# Substitutions in an antibody Fv against an antitoxin domain

The target is an antitoxin Xre/MbcA/ParS-like toxin-binding domain-containing protein from Gammaproteobacteria: MDEVQFEIGRKGAERIAGRWGLAQEQIELLLSNDLERISYVLGIYKALRIIYPTEERANAWPAKPNRAFGGRSALDLMLEGDLAKVRRYLDGQCFEVPEEMESAAQAARVLRDDERY

The starting binder is an antibody Fv: VH: EVQLLESGGGVVQPGGSLRLSCAASGFTFSNNVINWVRQAPGRGLEWVSAIRGSGGTAYYADSVKGRFTISRDNSKNTLYLQMNSLRAEDTAVYYCAKPSSDYDPDRLILPWAYWGQGTLVTVSS VL: DIVMTQSPLSLPVTPGEPASISCRSSQSLEDALGDDTFDWYLQKPGQSPQLLIYLVSNRASGVPDRFSGSGSGTDFTLKISRVEAEDVGVYYCMQKFYPPRTFGQGTRLEIK

Folding the sequences together gives this model.
Amino acid sequence: MDEVQFEIGRKGAERIAGRWGLAQEQIELLLSNDLERISYVLGIYKALRIIYPTEERANAWPAKPNRAFGGRSALDLMLEGDLAKVRRYLDGQCFEVPEEMESAAQAARVLRDDERY
Amino acid sequence: EVQLLESGGGVVQPGGSLRLSCAASGFTFSNNVINWVRQAPGRGLEWVSAIRGSGGTAYYADSVKGRFTISRDNSKNTLYLQMNSLRAEDTAVYYCAKPSSDYDPDRLILPWAYWGQGTLVTVSS
Amino acid sequence: DIVMTQSPLSLPVTPGEPASISCRSSQSLEDALGDDTFDWYLQKPGQSPQLLIYLVSNRASGVPDRFSGSGSGTDFTLKISRVEAEDVGVYYCMQKFYPPRTFGQGTRLEIK
Repeated sequence: MDEVQFEIGRKGAERIAGRWGLAQEQIELLLSNDLERISYVLGIYKALRIIYPTEERANAWPAKPNRAFGGRSALDLMLEGDLAKVRRYLDGQCFEVPEEMESAAQAARVLRDDERY
Repeated sequence: EVQLLESGGGVVQPGGSLRLSCAASGFTFSNNVINWVRQAPGRGLEWVSAIRGSGGTAYYADSVKGRFTISRDNSKNTLYLQMNSLRAEDTAVYYCAKPSSDYDPDRLILPWAYWGQGTLVTVSS
Repeated sequence: DIVMTQSPLSLPVTPGEPASISCRSSQSLEDALGDDTFDWYLQKPGQSPQLLIYLVSNRASGVPDRFSGSGSGTDFTLKISRVEAEDVGVYYCMQKFYPPRTFGQGTRLEIK
């Protein structure tokens, strides 16, 4: 594994988890210096940005109670280590999105480091 | 006008193969997930397979996984279903269906507003 | 797989009478946007399926207002306020929440 690639991924995942409202101790628990967990967080974020038209709505979703999770939030599942269930839930909903729209949305997010609403 | 037209059905013996086609027009084919749905005579509807617009990702019902392959040729606006190792239980009318062309950024799951006429596949000895 | 259970499976109706069809999913169909990803389809005799109601309660284009859908979570209902002869066919509920997409068994509506 490339140490530079791992560190870039971890830093990105930490920033994302912070935007979801997790405290630093929770972020450490979530990521556990584990490439698989980091990859899930990045993938979950990408799926949310495809689903939601704004970053604000995408970042608000993980903390919301969800009937598909028995009234728990996606964050509850992720902190218990079940990131895969959250990813599969979101993947089922991204399947219908036109791939051209996915690419445009991802490109816009890369350009949005200093975006204003 | 959106149109979907299935073809390639016919009579085959068990273990045989058929390739179904779904010719599409009236919309941007490459932007659409297209589905195969089948209906055995006198029975209900069963989803079979779907493929994303680029052709890079496909899903299959467990009943056909490993035997059927969905594909698309975006230059010909055509969806395909290659059916191998056919069984009597695969006997059905096969439809292609697509979501509405009206993309809505506030709704990801679009209704299947367009269906073809269907093509009959009969697997009998 | 998400199991969709319709009732009744056979529905003989006198023209002008109301009709009601129930469908239950084996799990919640609420997607990340808060929509219940549940549709109704009608297959008239000799025809392909056609979209009737999408996302629980939205009538497709050209569907008369005597058709209405309701429900949430796992329990959904299609109602026809006054059945007409042209309403004969098989009604299917379907979930689009997660692959594989699954249908109910179908409810055959017939004129008595």

The site combines helical residues, including I51, W61 and Y89, with the loop residue R67 and a stretch from F95 to E102 that mixes hydrophobic and acidic side chains.

Binder residues carry H: (heavy) or L: (light), and target residues have no prefix. Numbering is sequential along each chain rather than by antibody convention. All structures and outcomes here are computed, not measured, and real binding may differ.

## Round 1: H:V33A, L:P99L

Let's talk about H:V33A and L:P99L. Together they are predicted to help binding. L:P99 only grazes G92, whereas leucine packs against G92 and F95 and makes a backbone hydrogen bond to R88. H:A33 keeps valine's contacts with F95 and E96. Better hydrophobic coverage may explain the gain, though neither substitution is isolated. This design becomes the template, the base for further substitutions.

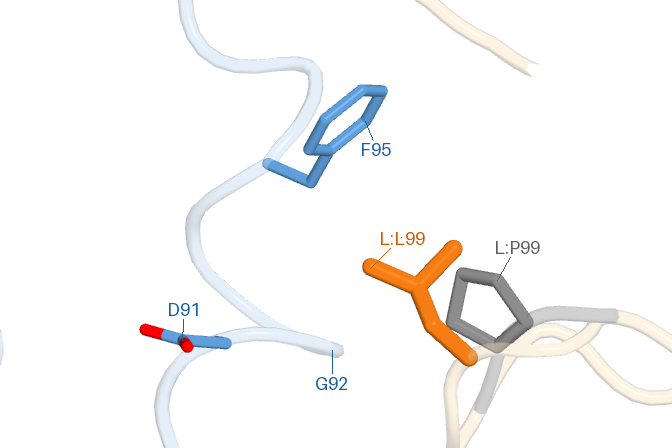
L:P99L beside D91, G92 and F95, with the old side chain gray, the new one orange and target residues blue. These views use one predicted model apiece and draw its polar contacts as dashes; only those that persist from model to model count as bonds in the text.

## Round 2: H:S54H, H:Y59N, L:Y98Q, L:P100Q

Carrying these four substitutions, the modelled complex appears far less stable than the template. Beforehand, H:S54 hydrogen-bonds to E99, H:Y59 lies against F95, L:Y98 meets R88 and Y89, and L:P100 brushes R88. The variant cannot be placed reliably, so its contacts offer no explanation. The template stays.

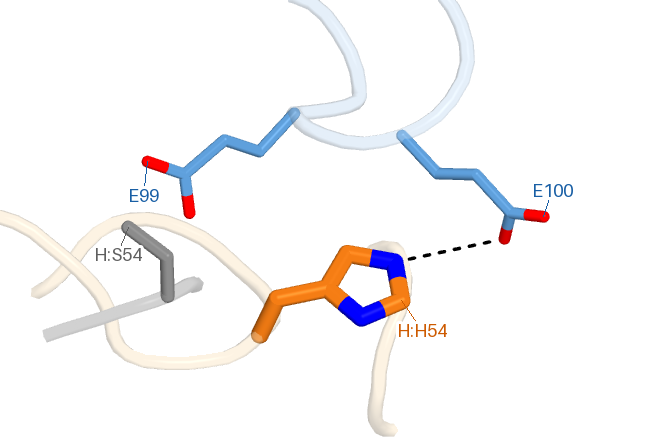
H:S54H near E99 and E100.

## Round 3: H:N31T, H:P99V, L:L33Q, L:F97V

With these on the binder, predicted binding rises above the template's. H:N31 rests against E100; threonine hydrogen-bonds to it and pairs backbone to backbone with E99. H:V99 packs against E96, which proline hardly reaches. L:Q33 adds a hydrogen bond to the I51 backbone, while L:V97 keeps Y89 but gives up A68. The added polar contacts plausibly contribute, and all four substitutions carry forward.

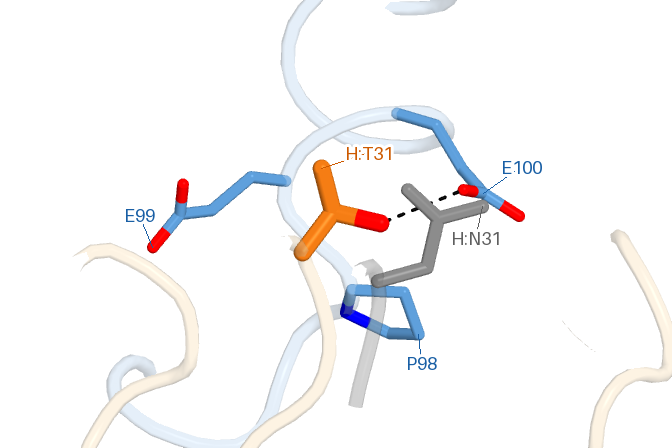
H:N31T with P98, E99 and E100.

## Round 4: H:A33G, H:G53E

The prediction places this pair far below the template. Glycine removes H:A33's packing against F95 and E96. H:E53 reaches P98 and the E99 backbone but brings negative charge beside E99, and H:T31 loses its hydrogen bonds. Lost packing and repulsion are both likely costs, and the pair is dropped.

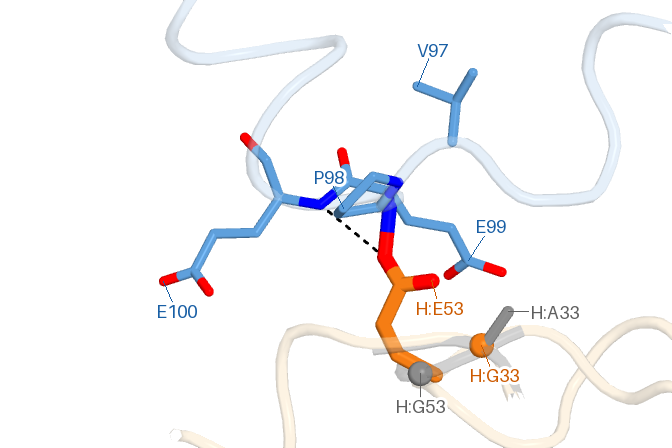
H:G53E and H:A33G near V97 through E100, with the old binder overlaid on the new pose.

## Round 5: H:S101A

H:S101A in the binder is expected to strengthen binding. Serine only brushes M101, whereas alanine nestles against P98 and M101, nonpolar partners that probably suit a methyl better than a hydroxyl. Nearby, H:Y103 gains a hydrogen bond to the I50 backbone, and H:D106 a salt bridge to R57. The alanine joins the template.

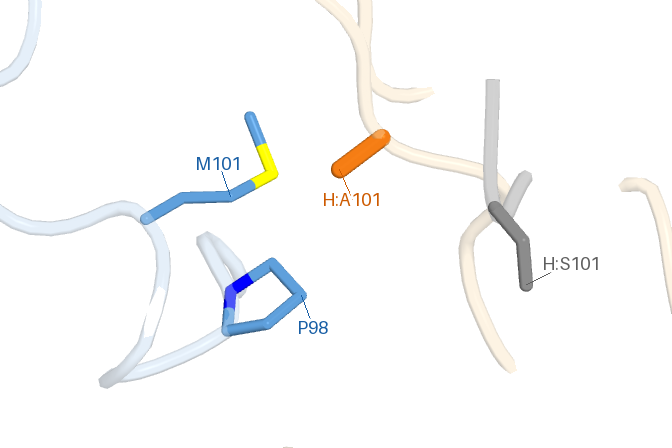
H:S101A with P98 and M101, the old binder overlaid on the new pose.

## Round 6: H:S100R, L:Y98L

Consider H:S100R and L:Y98L, which leave predicted binding about the same. Neither serine nor arginine at H:100 holds a target contact, and leucine takes over tyrosine's packing against Y89. Neither is kept.

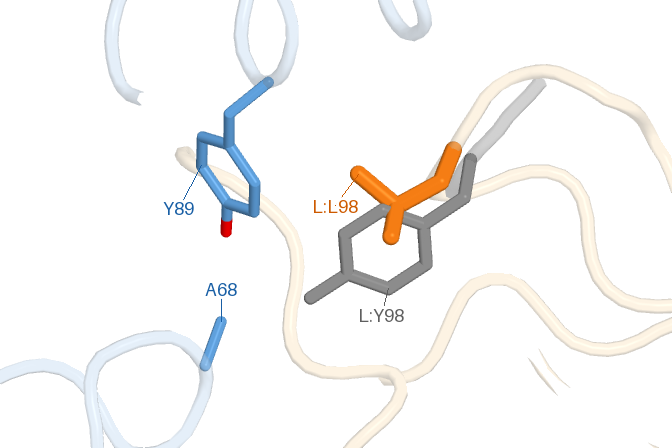
L:Y98L beside A68 and Y89.

## Round 7: H:T28H, H:T31R, H:G53N, L:R101A

With this set, the computed complex looks much less stable than the template. H:R31 lacks threonine's hydrogen bonds to E99 and E100, and L:A101 loses arginine's links to E96 and the G92 backbone. H:N53 gains hydrogen bonds to E99 and E100, apparently too little compensation, while H:28 is marginal either way. The pose also shifts, making blame hard to assign. The template stands.

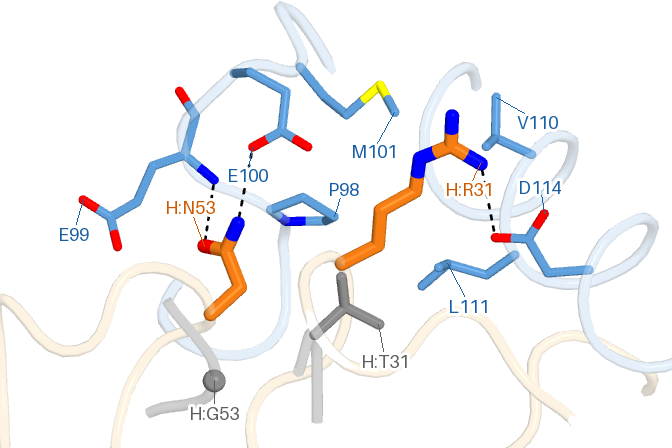
H:T31R and H:G53N with P98 through M101, V110, L111 and D114.

## Round 8: H:R52Q, H:S54P, H:Y103N, H:L110F

These four on the binder send predicted binding sharply down. H:Q52 still holds F95 but lacks the charge to pair with E99 and E102. Proline, having neither a hydroxyl nor a backbone NH, forfeits H:S54's hydrogen bonds to E99. H:N103 lets go of the target, while H:F110 adds contact with P98. Poorer pairing with the glutamates may dominate, and the set is discarded.

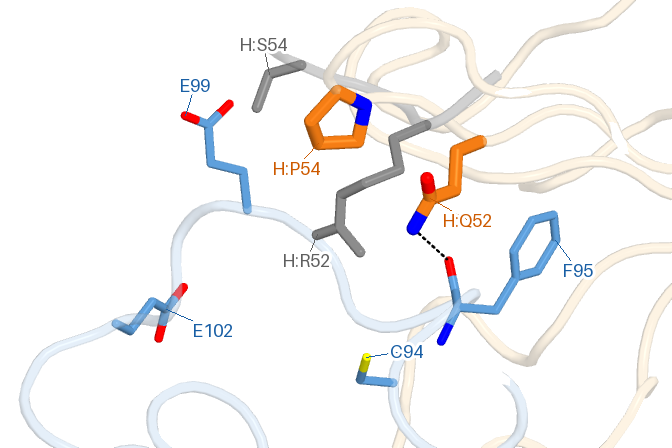
H:R52Q and H:S54P near C94, F95, E99 and E102.

## Round 9: L:Y98L

Modelling L:Y98L alone places it about level with the template. Leucine again rests against Y89, suggesting that this contact needs no aromatic ring. H:R52 loses its bonds to the F95 backbone and E99 without evident cost. The template retains tyrosine.

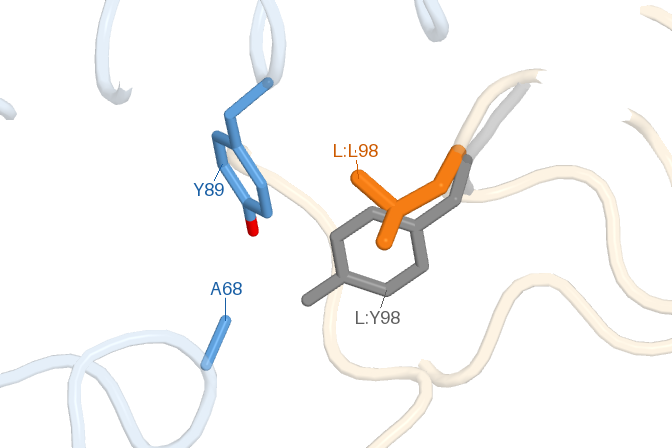
L:Y98L with A68 and Y89.

## Round 10: H:S54T, L:E30L

This pair in the binder is predicted to weaken binding greatly. L:E30 grips R67 through packing, a salt bridge and a hydrogen bond; leucine loses that grip and merely skims Y89. Neighbouring backbone bonds to Y89 and W61 also vanish. H:T54 keeps the side-chain bond to E99 but not the backbone one. The glutamate seems the larger loss, though it is not isolated. Neither carries forward.

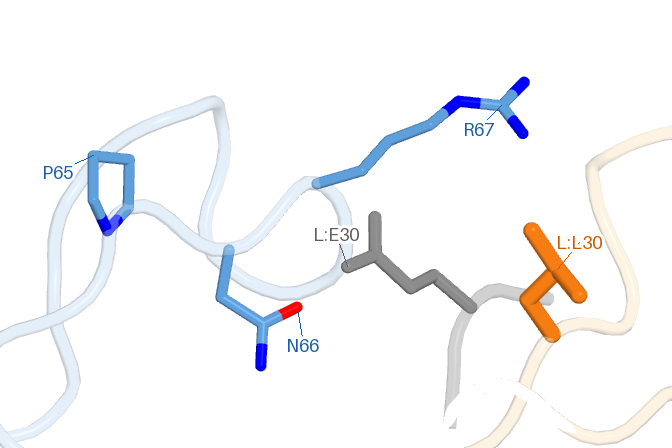
L:E30L near P65, N66 and R67.

## Round 11: H:N32R, H:S54K, L:E30Q, L:R101S

Now take these four, which are expected to hurt binding badly. L:Q30 preserves glutamate's hydrogen bonds but not its salt bridge to R67. L:S101 abandons G92 and E96, and H:K54 loses serine's side-chain bond to E99. A new salt bridge from H:R32 to E100 apparently cannot make up for this. The template is unchanged.

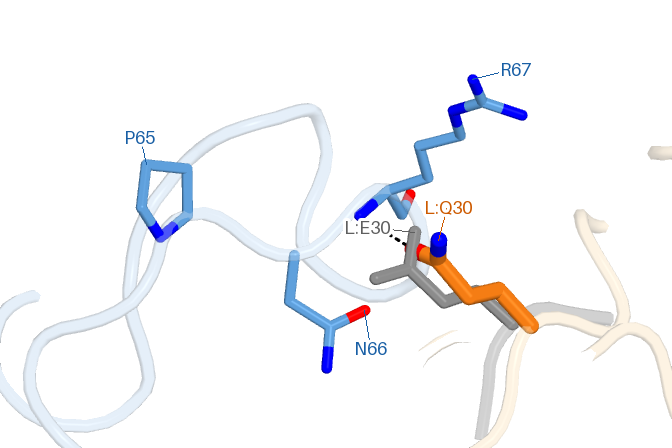
L:E30Q beside P65, N66 and R67.

## Round 12: H:Y103M

Carrying H:Y103M, the modelled complex appears about as stable as the template. Tyrosine touches P53 and M101 and bonds to the I50 backbone, while methionine makes no lasting contact. The contacts do not explain this tolerance. Tyrosine stays.

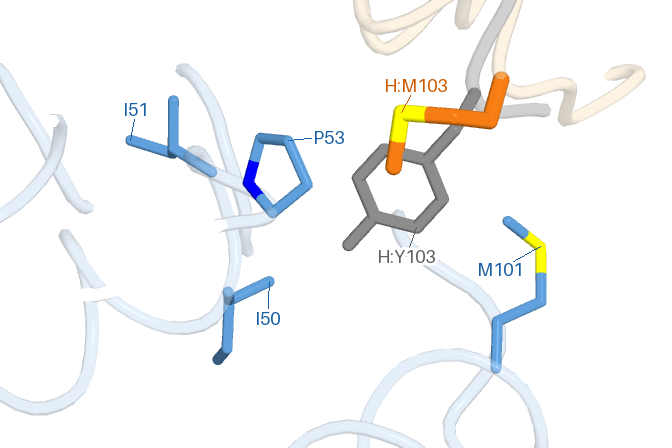
H:Y103M with I50, I51, P53 and M101.

## Round 13: H:T31L, H:G53S, H:Y59P, L:K96P

With these on the binder, computed binding falls far below the template's. H:L31 loses threonine's hydrogen bonds, and L:P96 loses lysine's salt bridge to E96. H:S53 scarcely engages, and H:P59 still meets F95. Lost polar contacts probably matter, and the prolines may also strain the backbone. None is kept.

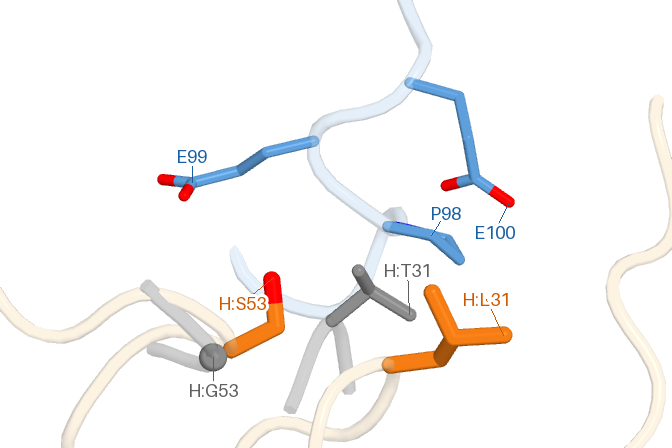
H:T31L and H:G53S near P98, E99 and E100.

## Round 14: H:A33I, H:D106L, H:L108I, L:A32V

The prediction ranks this group far beneath the template. H:I33 adds packing with F95, H:I108 with C94, and L:V32 with Y52, Y89 and Q93. However, L:V32 loses the backbone bond to W61, H:L106 cannot form aspartate's salt bridge to R57, and H:N32 and H:A101 leave P98. Extra bulk may displace neighbouring contacts. The template holds.

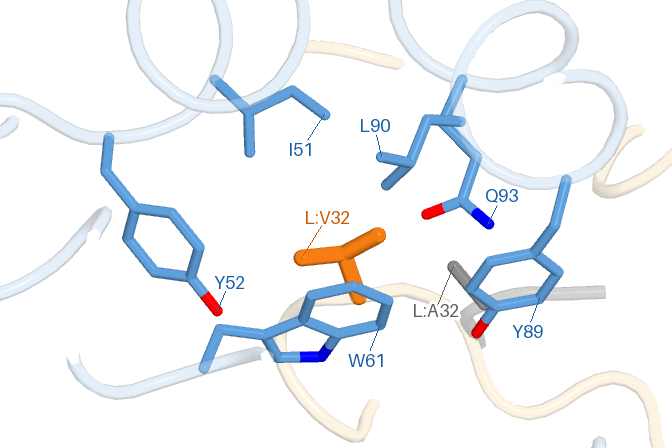
L:A32V among I51, Y52, W61, Y89, L90 and Q93.

## Round 15: H:N32F

H:N32F in the binder weakens predicted binding. Both side chains lie against P98, but with phenylalanine, H:T31 loses its backbone pairing with E99 and H:R52 its salt bridge to that residue. The ring probably unsettles its neighbours, and asparagine stays.

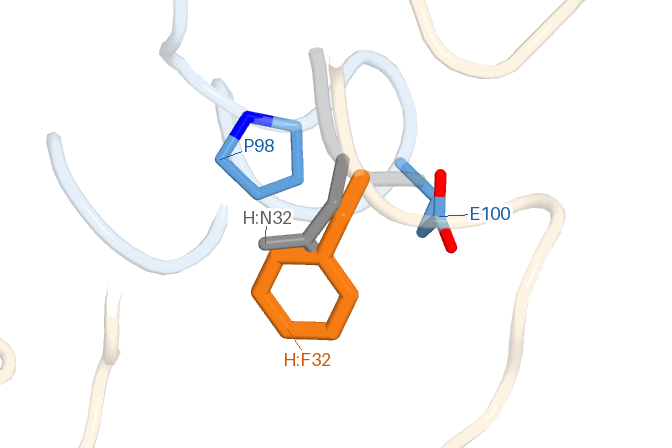
H:N32F beside P98 and E100.

## What this target wants from a binder

The best design overall comes from round 5: VH: EVQLLESGGGVVQPGGSLRLSCAASGFTFSTNAINWVRQAPGRGLEWVSAIRGSGGTAYYADSVKGRFTISRDNSKNTLYLQMNSLRAEDTAVYYCAKVSADYDPDRLILPWAYWGQGTLVTVSS VL: DIVMTQSPLSLPVTPGEPASISCRSSQSLEDAQGDDTFDWYLQKPGQSPQLLIYLVSNRASGVPDRFSGSGSGTDFTLKISRVEAEDVGVYYCMQKVYLPRTFGQGTRLEIK

It carries H:N31T, H:V33A, H:P99V, H:S101A, L:L33Q, L:F97V and L:P99L. Its predicted binding is far better than the starting design's, with a confidently modelled interface.

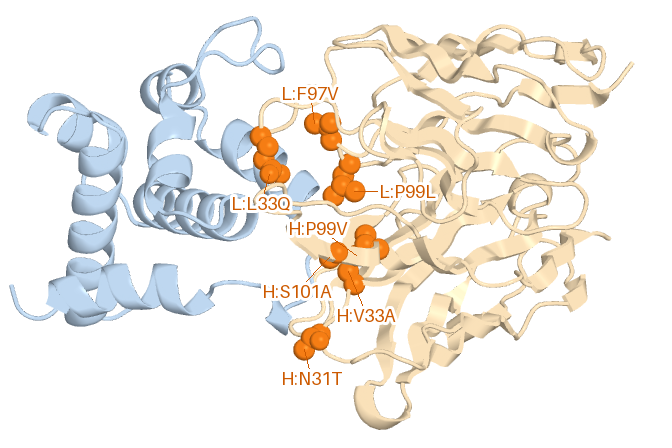
The final complex, target pale blue and binder pale orange, with side chains that differ from the start as orange spheres.

The predictions favor matched charges: basic H:R52 facing E99 and E102, basic L:K96 and L:R101 facing E96, and acidic L:E30 and H:D106 facing R67 and R57, respectively. They also favor small hydroxyl side chains at H:31 and H:54 for hydrogen bonding around E99 and E100.

Nonpolar contacts fare best when closely fitted, with leucine at L:99 against F95 and alanine at H:33, H:101 and L:32. Of all these preferences, only alanine at H:101 is isolated; the rest are inferred from grouped substitutions. L:98 tolerates leucine, and H:103 methionine.

The predictions argue against phenylalanine at H:32 and, less directly, against replacing H:G53, putting acid beside E99, or trading salt bridges for hydrophobic bulk.